Scientist: A histidine sits in a surface loop of our target, pseudoazurin, a bacterial copper protein that carries electrons. The design facing it is a helical minibinder.

Target: MMSTDPNDPSVAMSFVPAFLKIEKGDTVIFEATQKGHNSATKKGMLPDGAKKWNGRINKSIEVTFDTDGTYGYFCVPHYSVGMVGLILVGDYSVNLEEARKVKQRGKAKKAFNALFEQADALK

Starting binder: SRKRRLFRRLRDFAAELAANGFVSEDFADFRDFAEENADDMTDEMIEAAEYGLREFQRALAAKLRALQ

Predicted structure:
């Protein structure tokens, strides 16, 4: 879900939820509930064999996850303000450390660090 | 090309911020991110980046109006 929460300014420019644990075969809908957002895979933050996605700005997209792994993604206009997300699919350990090592910038680095801490808490 | 125009506009906006005495770490990170991904940008990503630049431009315009 791609939204700015008008009732909570601290949730502005965020995916809701930004952290998901799902199973192979599950589908995630990136709903365009507020203007100004898209969802795109972060280079190097997907398992081998998985397809990248690149949603158009302001358009909802639906992604079905057929490959176990750790998937990092972001909103292009708002990467710099930390609008990022992490989806863990099935046996996500297969590329967790590779995804963690991908270089991030500024507020996105802090946001991904917090997301990876959530992933670590599952194990 | 659309991509070359985007990067020219990013450069021009950086100069506009500097000319008005503003420093925006968020814009600097945005521009650096776009530059790092330039070879991999799809049309969808370029469109989204153009949207992001317009948001930064509107924010500067609002700051300048508030100073009047």
């Amino acid at each position: 879900m791609m939204s700015t929460d008008p009732n909570d300014p601290s949730v502005a420019m965020s995916f809701v939820p930004a952290f998901l644990k799902i199973e192979k075969g599950d589908t995630v809908i990136f709903e365009a509930t507020q203007k100004g957002h898209n969802s795109a895979t972060k280079k190097g933050m997907l398992p081998d064999g998985a397809k990248k996605w690149n949603g158009r700005i302001n358009k909802s997209i639906e992604v079905t996850f057929d490959t176990d792994g750790t998937y990092g993604y972001f909103c292009v206009p708002h990467y710099s303000v930390g609008m990022v997300g992490l989806i863990l699919v099935g046996d996500y350990s297969v590329n967790l450390e590779e995804a963690r090592k991908v270089k991030q910038r500024g507020k996105a680095k802090k946001a991904f660090n917090a997301l990876f801490e959530q992933a670590d808490a599952l194990k | 090309s659309r991509k070359r125009r985007l990067f020219r506009r990013l450069r021009d906006f950086a100069a506009e911020l500097a000319a008005n005495g503003f420093v925006s770490e968020d814009f600097a990170d945005f521009r650096d991110f776009a530059e790092e991904n330039a070879d991999d940008m799809t049309d969808e990503m370029i469109e989204a980046a153009e949207y992001g630049l317009r948001e930064f431009q509107r924010a500067l315009a609002a700051k300048l109006r508030a100073l009047q």

Colleague: That is the target's His78, beside a hydrophobic patch of Phe74, Val76, Pro77 and Tyr79, with lysines and arginines around it. The binder meets this surface with its second and third helices. Every structure here, and every gain, loss or tie, comes from computation rather than measurement.

Scientist: What does Glu25→Lys + Asn37→Glu do to the binder?

Colleague: The modelled interaction gets stronger, so both swaps carry forward. In the second helix, neither original residue holds a lasting contact, and Lys25 doesn't either. Glu37, however, forms a salt bridge with the target's Lys42. That charge pairing is the likelier cause, though the swaps arrive together.

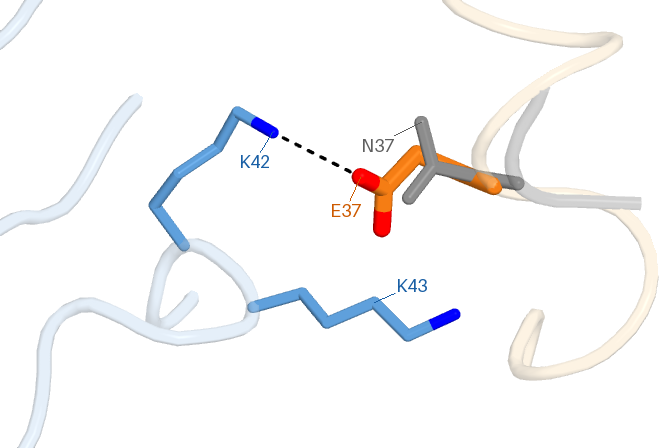
Asn37→Glu near the target's Lys42 and Lys43, with the old side chain gray, the new one orange and target residues blue. Each close-up shows one of several predicted models, with close polar atoms joined by dashes; the text follows the consensus of the predictions, so the two can differ.

Scientist: And Leu17→Ile, in the first helix?

Colleague: The predicted interaction is essentially unchanged, and Leu17 stays. Neither side chain engages the target.

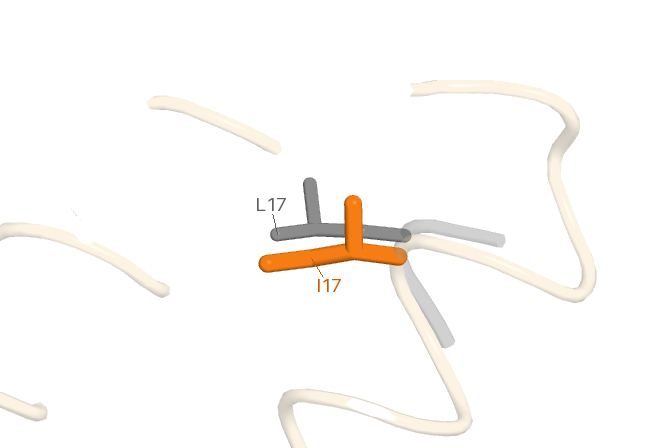
Leu17→Ile, with no target residue close enough to draw.

Scientist: What about Phe33→Val?

Colleague: This strengthens the modelled interaction, giving a new best design so far. Phe33 lies against the target's Phe74 and Tyr79, while Val33 touches Lys42 and Tyr79. The binder's Glu36 and Glu37 gain hydrogen bonds to the target's Lys43, though Asp40 loses its salt bridge there. Removing the rigid ring may let the second helix settle differently.

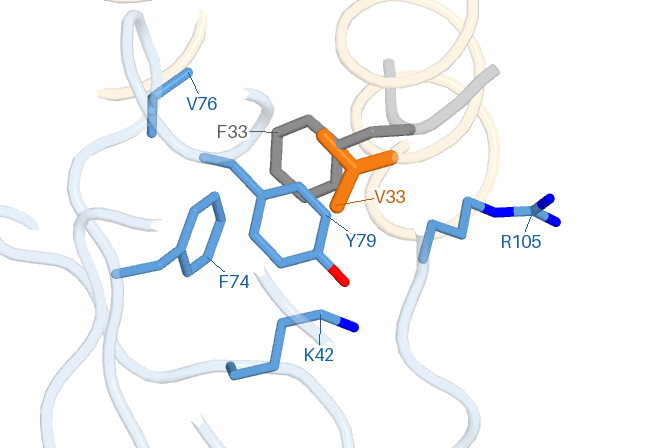
Phe33→Val among the target's Lys42, Phe74, Val76, Tyr79 and Arg105.

Scientist: Next is Asp26→Pro + Arg31→Leu.

Colleague: The modelled interaction weakens, so Val33 goes forward without them. Pro26 retains the backbone hydrogen bond to the target's Ser80 but loses aspartate's salt bridge with Lys107. Position 31 makes no lasting contact either way. Lost charge, proline's rigidity or the leucine could each contribute.

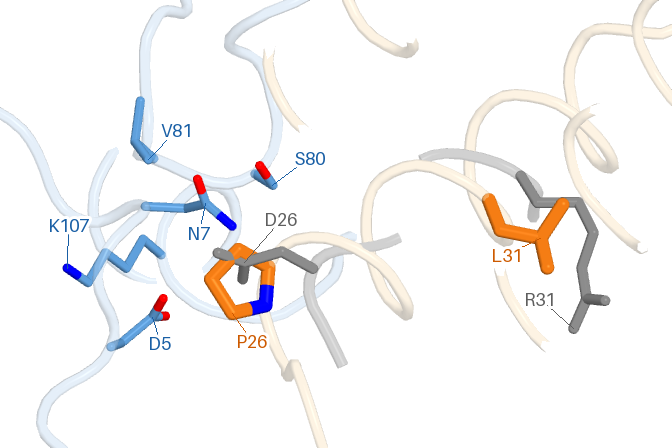
Asp26→Pro + Arg31→Leu, shown with the target's Ser80, Val81 and Lys107.

Scientist: How does Glu55→Thr fare?

Colleague: The predicted interaction is far weaker. Glu55, in the third helix, hydrogen-bonds to the target's His78, and the mutant has no reliable placement on the target. Threonine is probably too short to replace that bond.

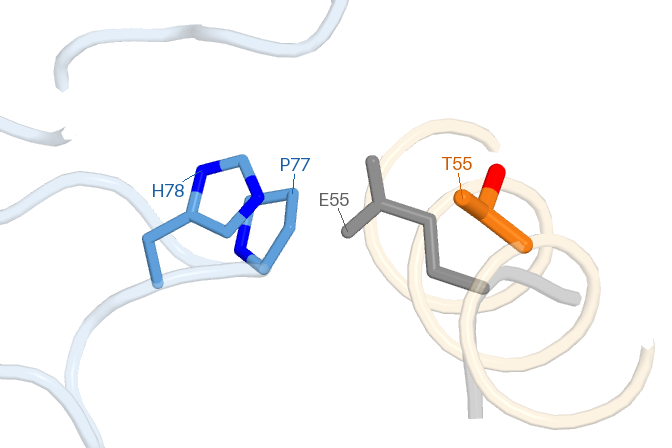
Glu55→Thr overlaid on the earlier design's pose, near the target's Pro77 and His78.

Scientist: And Asp40→Phe + Glu47→Arg?

Colleague: This mutant weakens the modelled interaction. Phe40 rests against the target's Thr41, Lys43 and Lys52, but gives up Asp40's salt bridge with Lys52. Arg47 loses Glu47's salt bridge with the target's Arg56 and its contact with Ile57. The added surface apparently cannot repay the lost charge pairs.

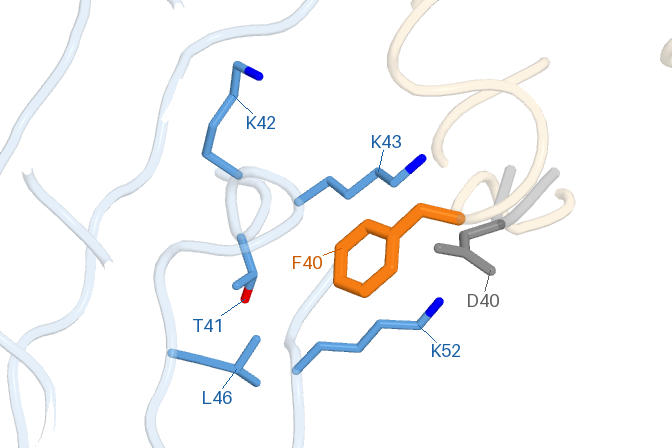
Asp40→Phe beside the target's Thr41, Lys43 and Lys52.

Scientist: What happens with Asp26→Glu + Glu37→Pro?

Colleague: The prediction hardly moves, and neither swap is kept. Glu26 only grazes the target's Ser80 and Lys107, while Pro37 abandons Glu37's contacts with Lys42, Lys43 and Phe74. The binder's Phe30 and Val33 gain contacts with Val76 and Phe74, respectively. These may compensate, but the contacts don't fully explain the tie.

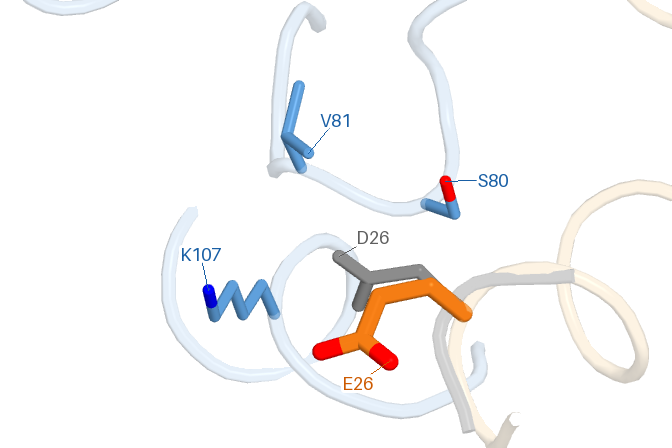
Asp26→Glu near the target's Ser80, Val81 and Lys107.

Scientist: Then Ala18→Leu + Glu37→Tyr?

Colleague: The modelled interaction gets much weaker, with no trustworthy arrangement of the complex. Ala18 lies off the interface, whereas Glu37 pairs with the target's Lys42. A bulky, neutral ring there is the likelier culprit, though this pair cannot establish that.

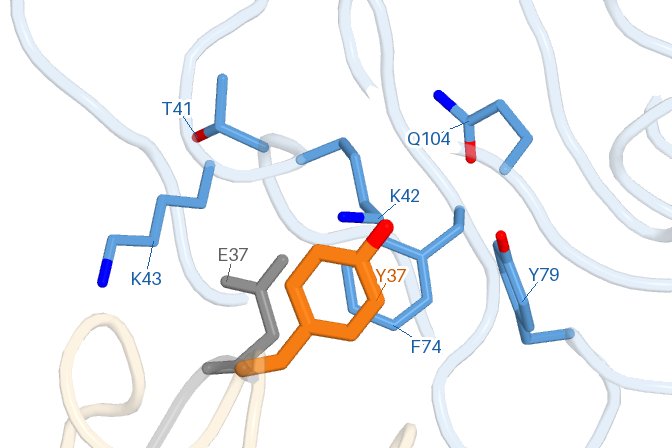
Glu37→Tyr overlaid on the earlier design's pose, near the target's Lys42, Lys43 and Phe74.

Scientist: What about Tyr51→Ile + Gly52→Tyr, in the third helix?

Colleague: Together they greatly weaken the predicted interaction, leaving the binder's placement uncertain. Tyr51 normally covers the target's Gly36 and Ile57, and Gly52 just brushes Pro77. Isoleucine may cover too little, or the new tyrosine may crowd Pro77.

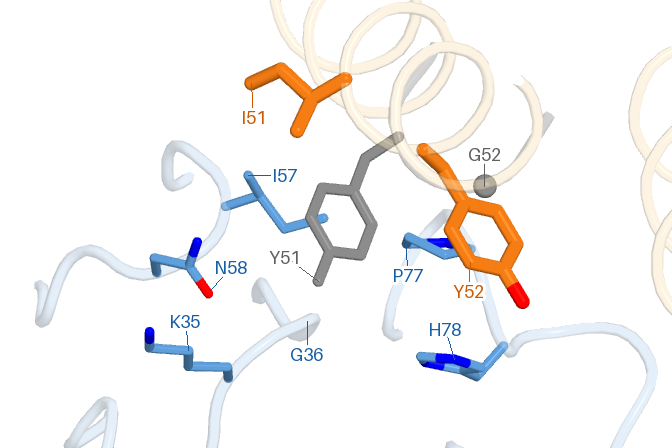
Tyr51→Ile + Gly52→Tyr near the target's Gly36, Ile57, Pro77 and His78.

Scientist: And Asp26→Asn + Ala34→Val?

Colleague: The modelled interaction stays about level, so neither carries forward. Asn26 keeps the backbone bond to the target's Ser80 but loses the Lys107 salt bridge. Val34 skims Val76, and the binder's Phe30 and Val33 gain hydrophobic contacts. That salt bridge seems dispensable, at least in this combination.

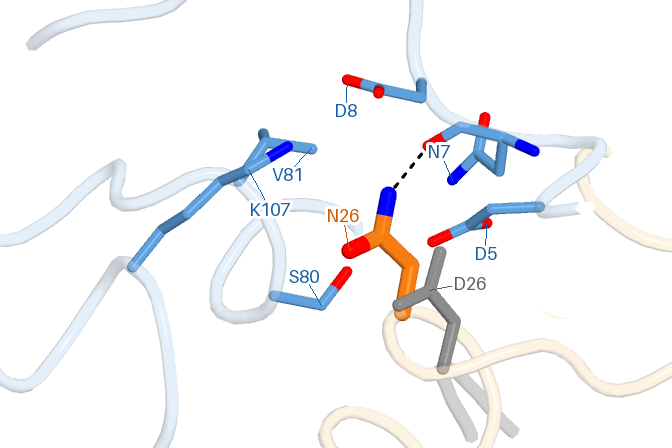
Asp26→Asn near the target's Ser80, Val81 and Lys107.

Scientist: What does Glu37→Ile do alone?

Colleague: It makes the modelled interaction far weaker. Ile37 still touches the target's Phe74, but the Lys42 salt bridge and the hydrogen bond to Lys43's backbone disappear, as does the binder's Glu36 bond to Lys43. Since the proline mutant tolerates losing Glu37's contacts, a bulky nonpolar group beside these lysines may add its own penalty.

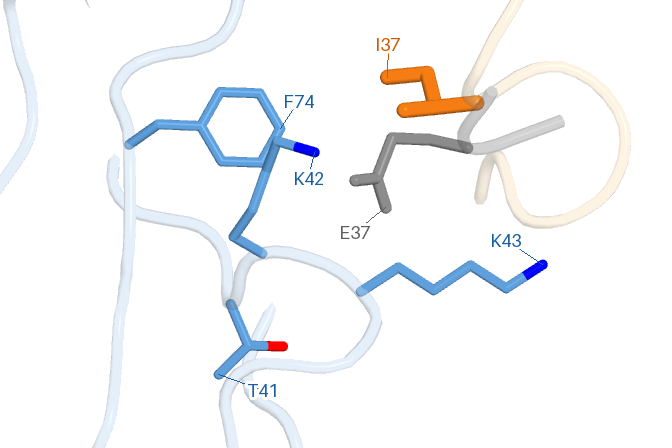
Glu37→Ile beside the target's Thr41, Lys42, Lys43 and Phe74.

Scientist: How about Ala49→Gly + Tyr51→Gln?

Colleague: The computed interaction comes out weaker. Gln51 keeps tyrosine's contact with the target's Ile57 but not Gly36, and the binder's Ala48 also loses Ile57. Position 49 only grazes Val76 either way. The missing ring may matter, and glycine could also loosen the helix.

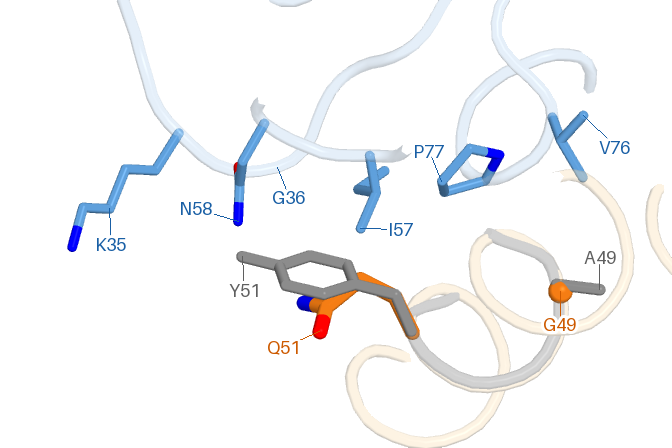
Ala49→Gly + Tyr51→Gln near the target's Gly36, Ile57, Val76 and Pro77.

Scientist: And Phe7→Leu + Glu37→Tyr?

Colleague: The modelled interaction weakens sharply. Position 7 stays clear of the target. Tyr37 hydrogen-bonds to the backbone of the target's Thr41 and Lys43 and touches Phe74, but cannot form a salt bridge with Lys42. Both Tyr37 mutants suffer, as does Ile37, suggesting that large uncharged side chains suit this spot poorly.

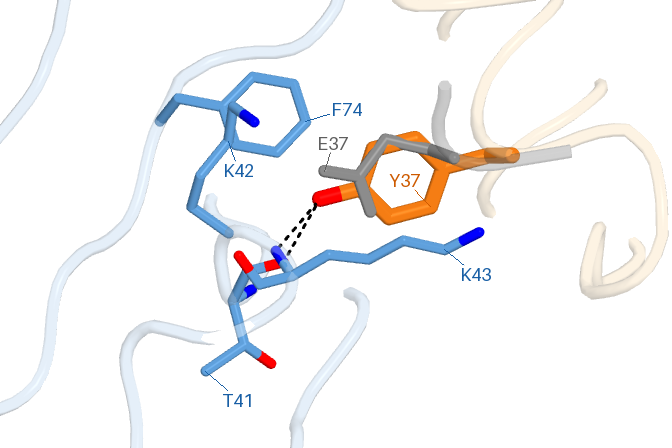
Glu37→Tyr among the target's Thr41, Lys42, Lys43 and Phe74.

Scientist: What about Ala18→Arg + Val33→Met?

Colleague: The modelled interaction gets stronger, making this the best design so far. Position 18 remains off the interface. Met33 trades valine's contact with the target's Lys42 for Phe74 and Val76, while keeping Tyr79. The binder's Met45, Tyr51 and Glu55 also gain contact with Phe74, Pro77 and His78, respectively. Flexible methionine plausibly moulds to the patch, although Arg18 may contribute.

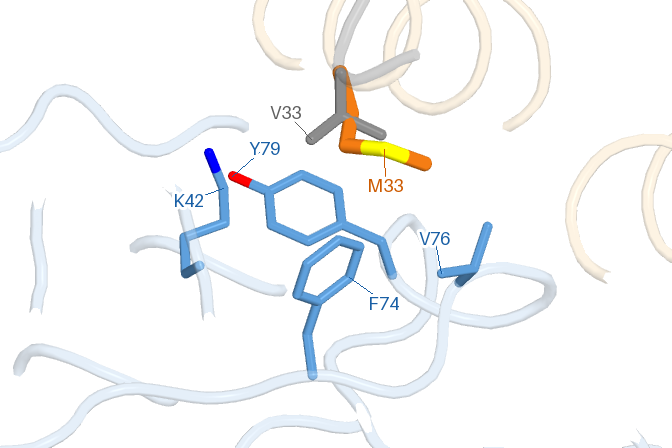
Val33→Met near the target's Lys42, Phe74, Val76 and Tyr79.

Scientist: Then Glu44→Arg + Glu55→Asp?

Colleague: Here the predicted interaction is weaker. Arg44 touches the target's Asn54 and Arg56 as glutamate does, but puts like charges together. Asp55 loses the hydrogen bond to His78 and scarcely reaches it. As with threonine, length seems to matter at position 55, though either swap could be responsible.

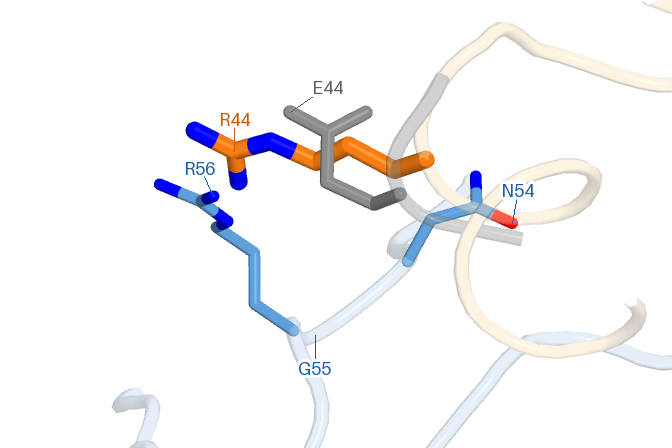
Glu44→Arg beside the target's Asn54, Gly55 and Arg56.

Scientist: And Thr42→Tyr?

Colleague: A much weaker modelled interaction results, with no dependable docking position. The binder's Thr42 sits in the loop before the third helix, against the target's Asn54. Tyrosine may be too large there, or may disturb the start of the helix, which threonine often stabilizes.

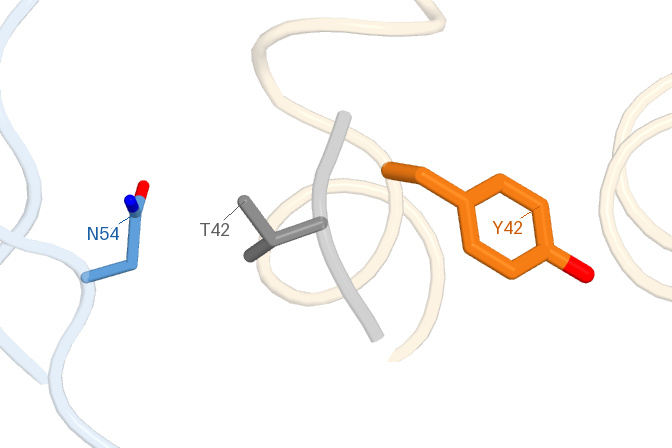
Thr42→Tyr overlaid on the earlier design's pose, next to the target's Asn54.

Scientist: What does Ala48→Val + Tyr51→Leu give?

Colleague: The modelled interaction becomes far weaker. Val48 adds the target's Asn38 and Pro77 to alanine's contacts with Ile57 and Val76. Leu51 keeps Ile57 but loses Gly36 and Pro77. The binder's Phe30 also leaves Pro77, and Thr42 and Glu44 leave Asn54. Valine may wedge the surfaces apart while leucine covers less than tyrosine.

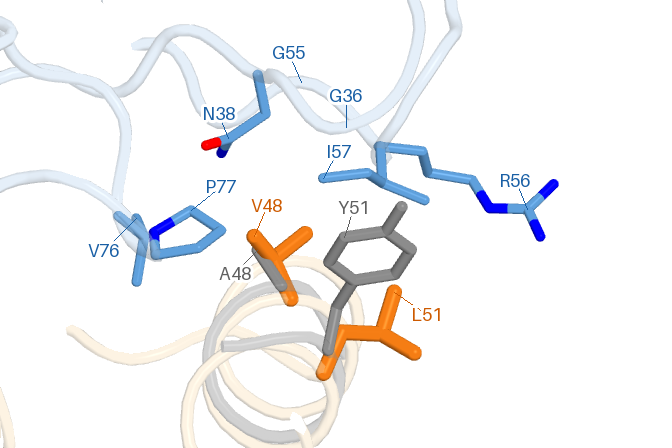
Ala48→Val + Tyr51→Leu near the target's Gly36, Asn38, Ile57, Val76 and Pro77.

Scientist: Which design comes out best overall?

Colleague: The one carrying Ala18→Arg + Glu25→Lys + Phe33→Met + Asn37→Glu. Its modelled interaction is far stronger than the starting design's, and its interface is predicted with confidence.

Final binder: SRKRRLFRRLRDFAAELRANGFVSKDFADFRDMAEEEADDMTDEMIEAAEYGLREFQRALAAKLRALQ

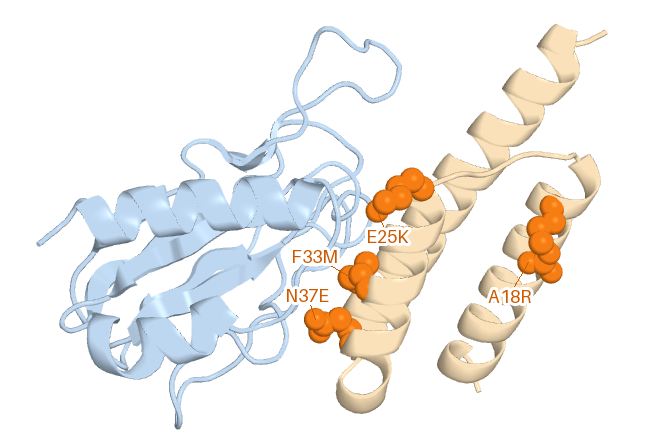
The final complex, with the target pale blue, the binder pale orange and side chains that differ from the start as orange spheres.

Scientist: So what does this target want from a binder?

Colleague: The predictions favor a close-fitting hydrophobic centre with an acidic rim. The binder's flexible Met33 meets the target's Phe74, Val76 and Tyr79, supported by Phe30 and Met45. Small Ala48 lies against Ile57 and Val76, while aromatic Tyr51 spans Gly36, Ile57 and Pro77. Every mutant replacing Tyr51 is predicted to be weaker, though each has a second swap.

Around that centre, the binder's Glu37 pairs with the target's Lys42, Asp40 with Lys52, Glu47 with Arg56, and Asp32 and Glu36 with Arg105. Asp26, facing Lys107, appears more forgiving. Glu55 supplies the reach to hydrogen-bond with His78.

The clearest things to avoid, from single swaps, are isoleucine at binder position 37, tyrosine at 42 and threonine at 55. Paired swaps also argue against tyrosine at 37, extra bulk at 48 or 52, and positive charges facing the target's Arg56.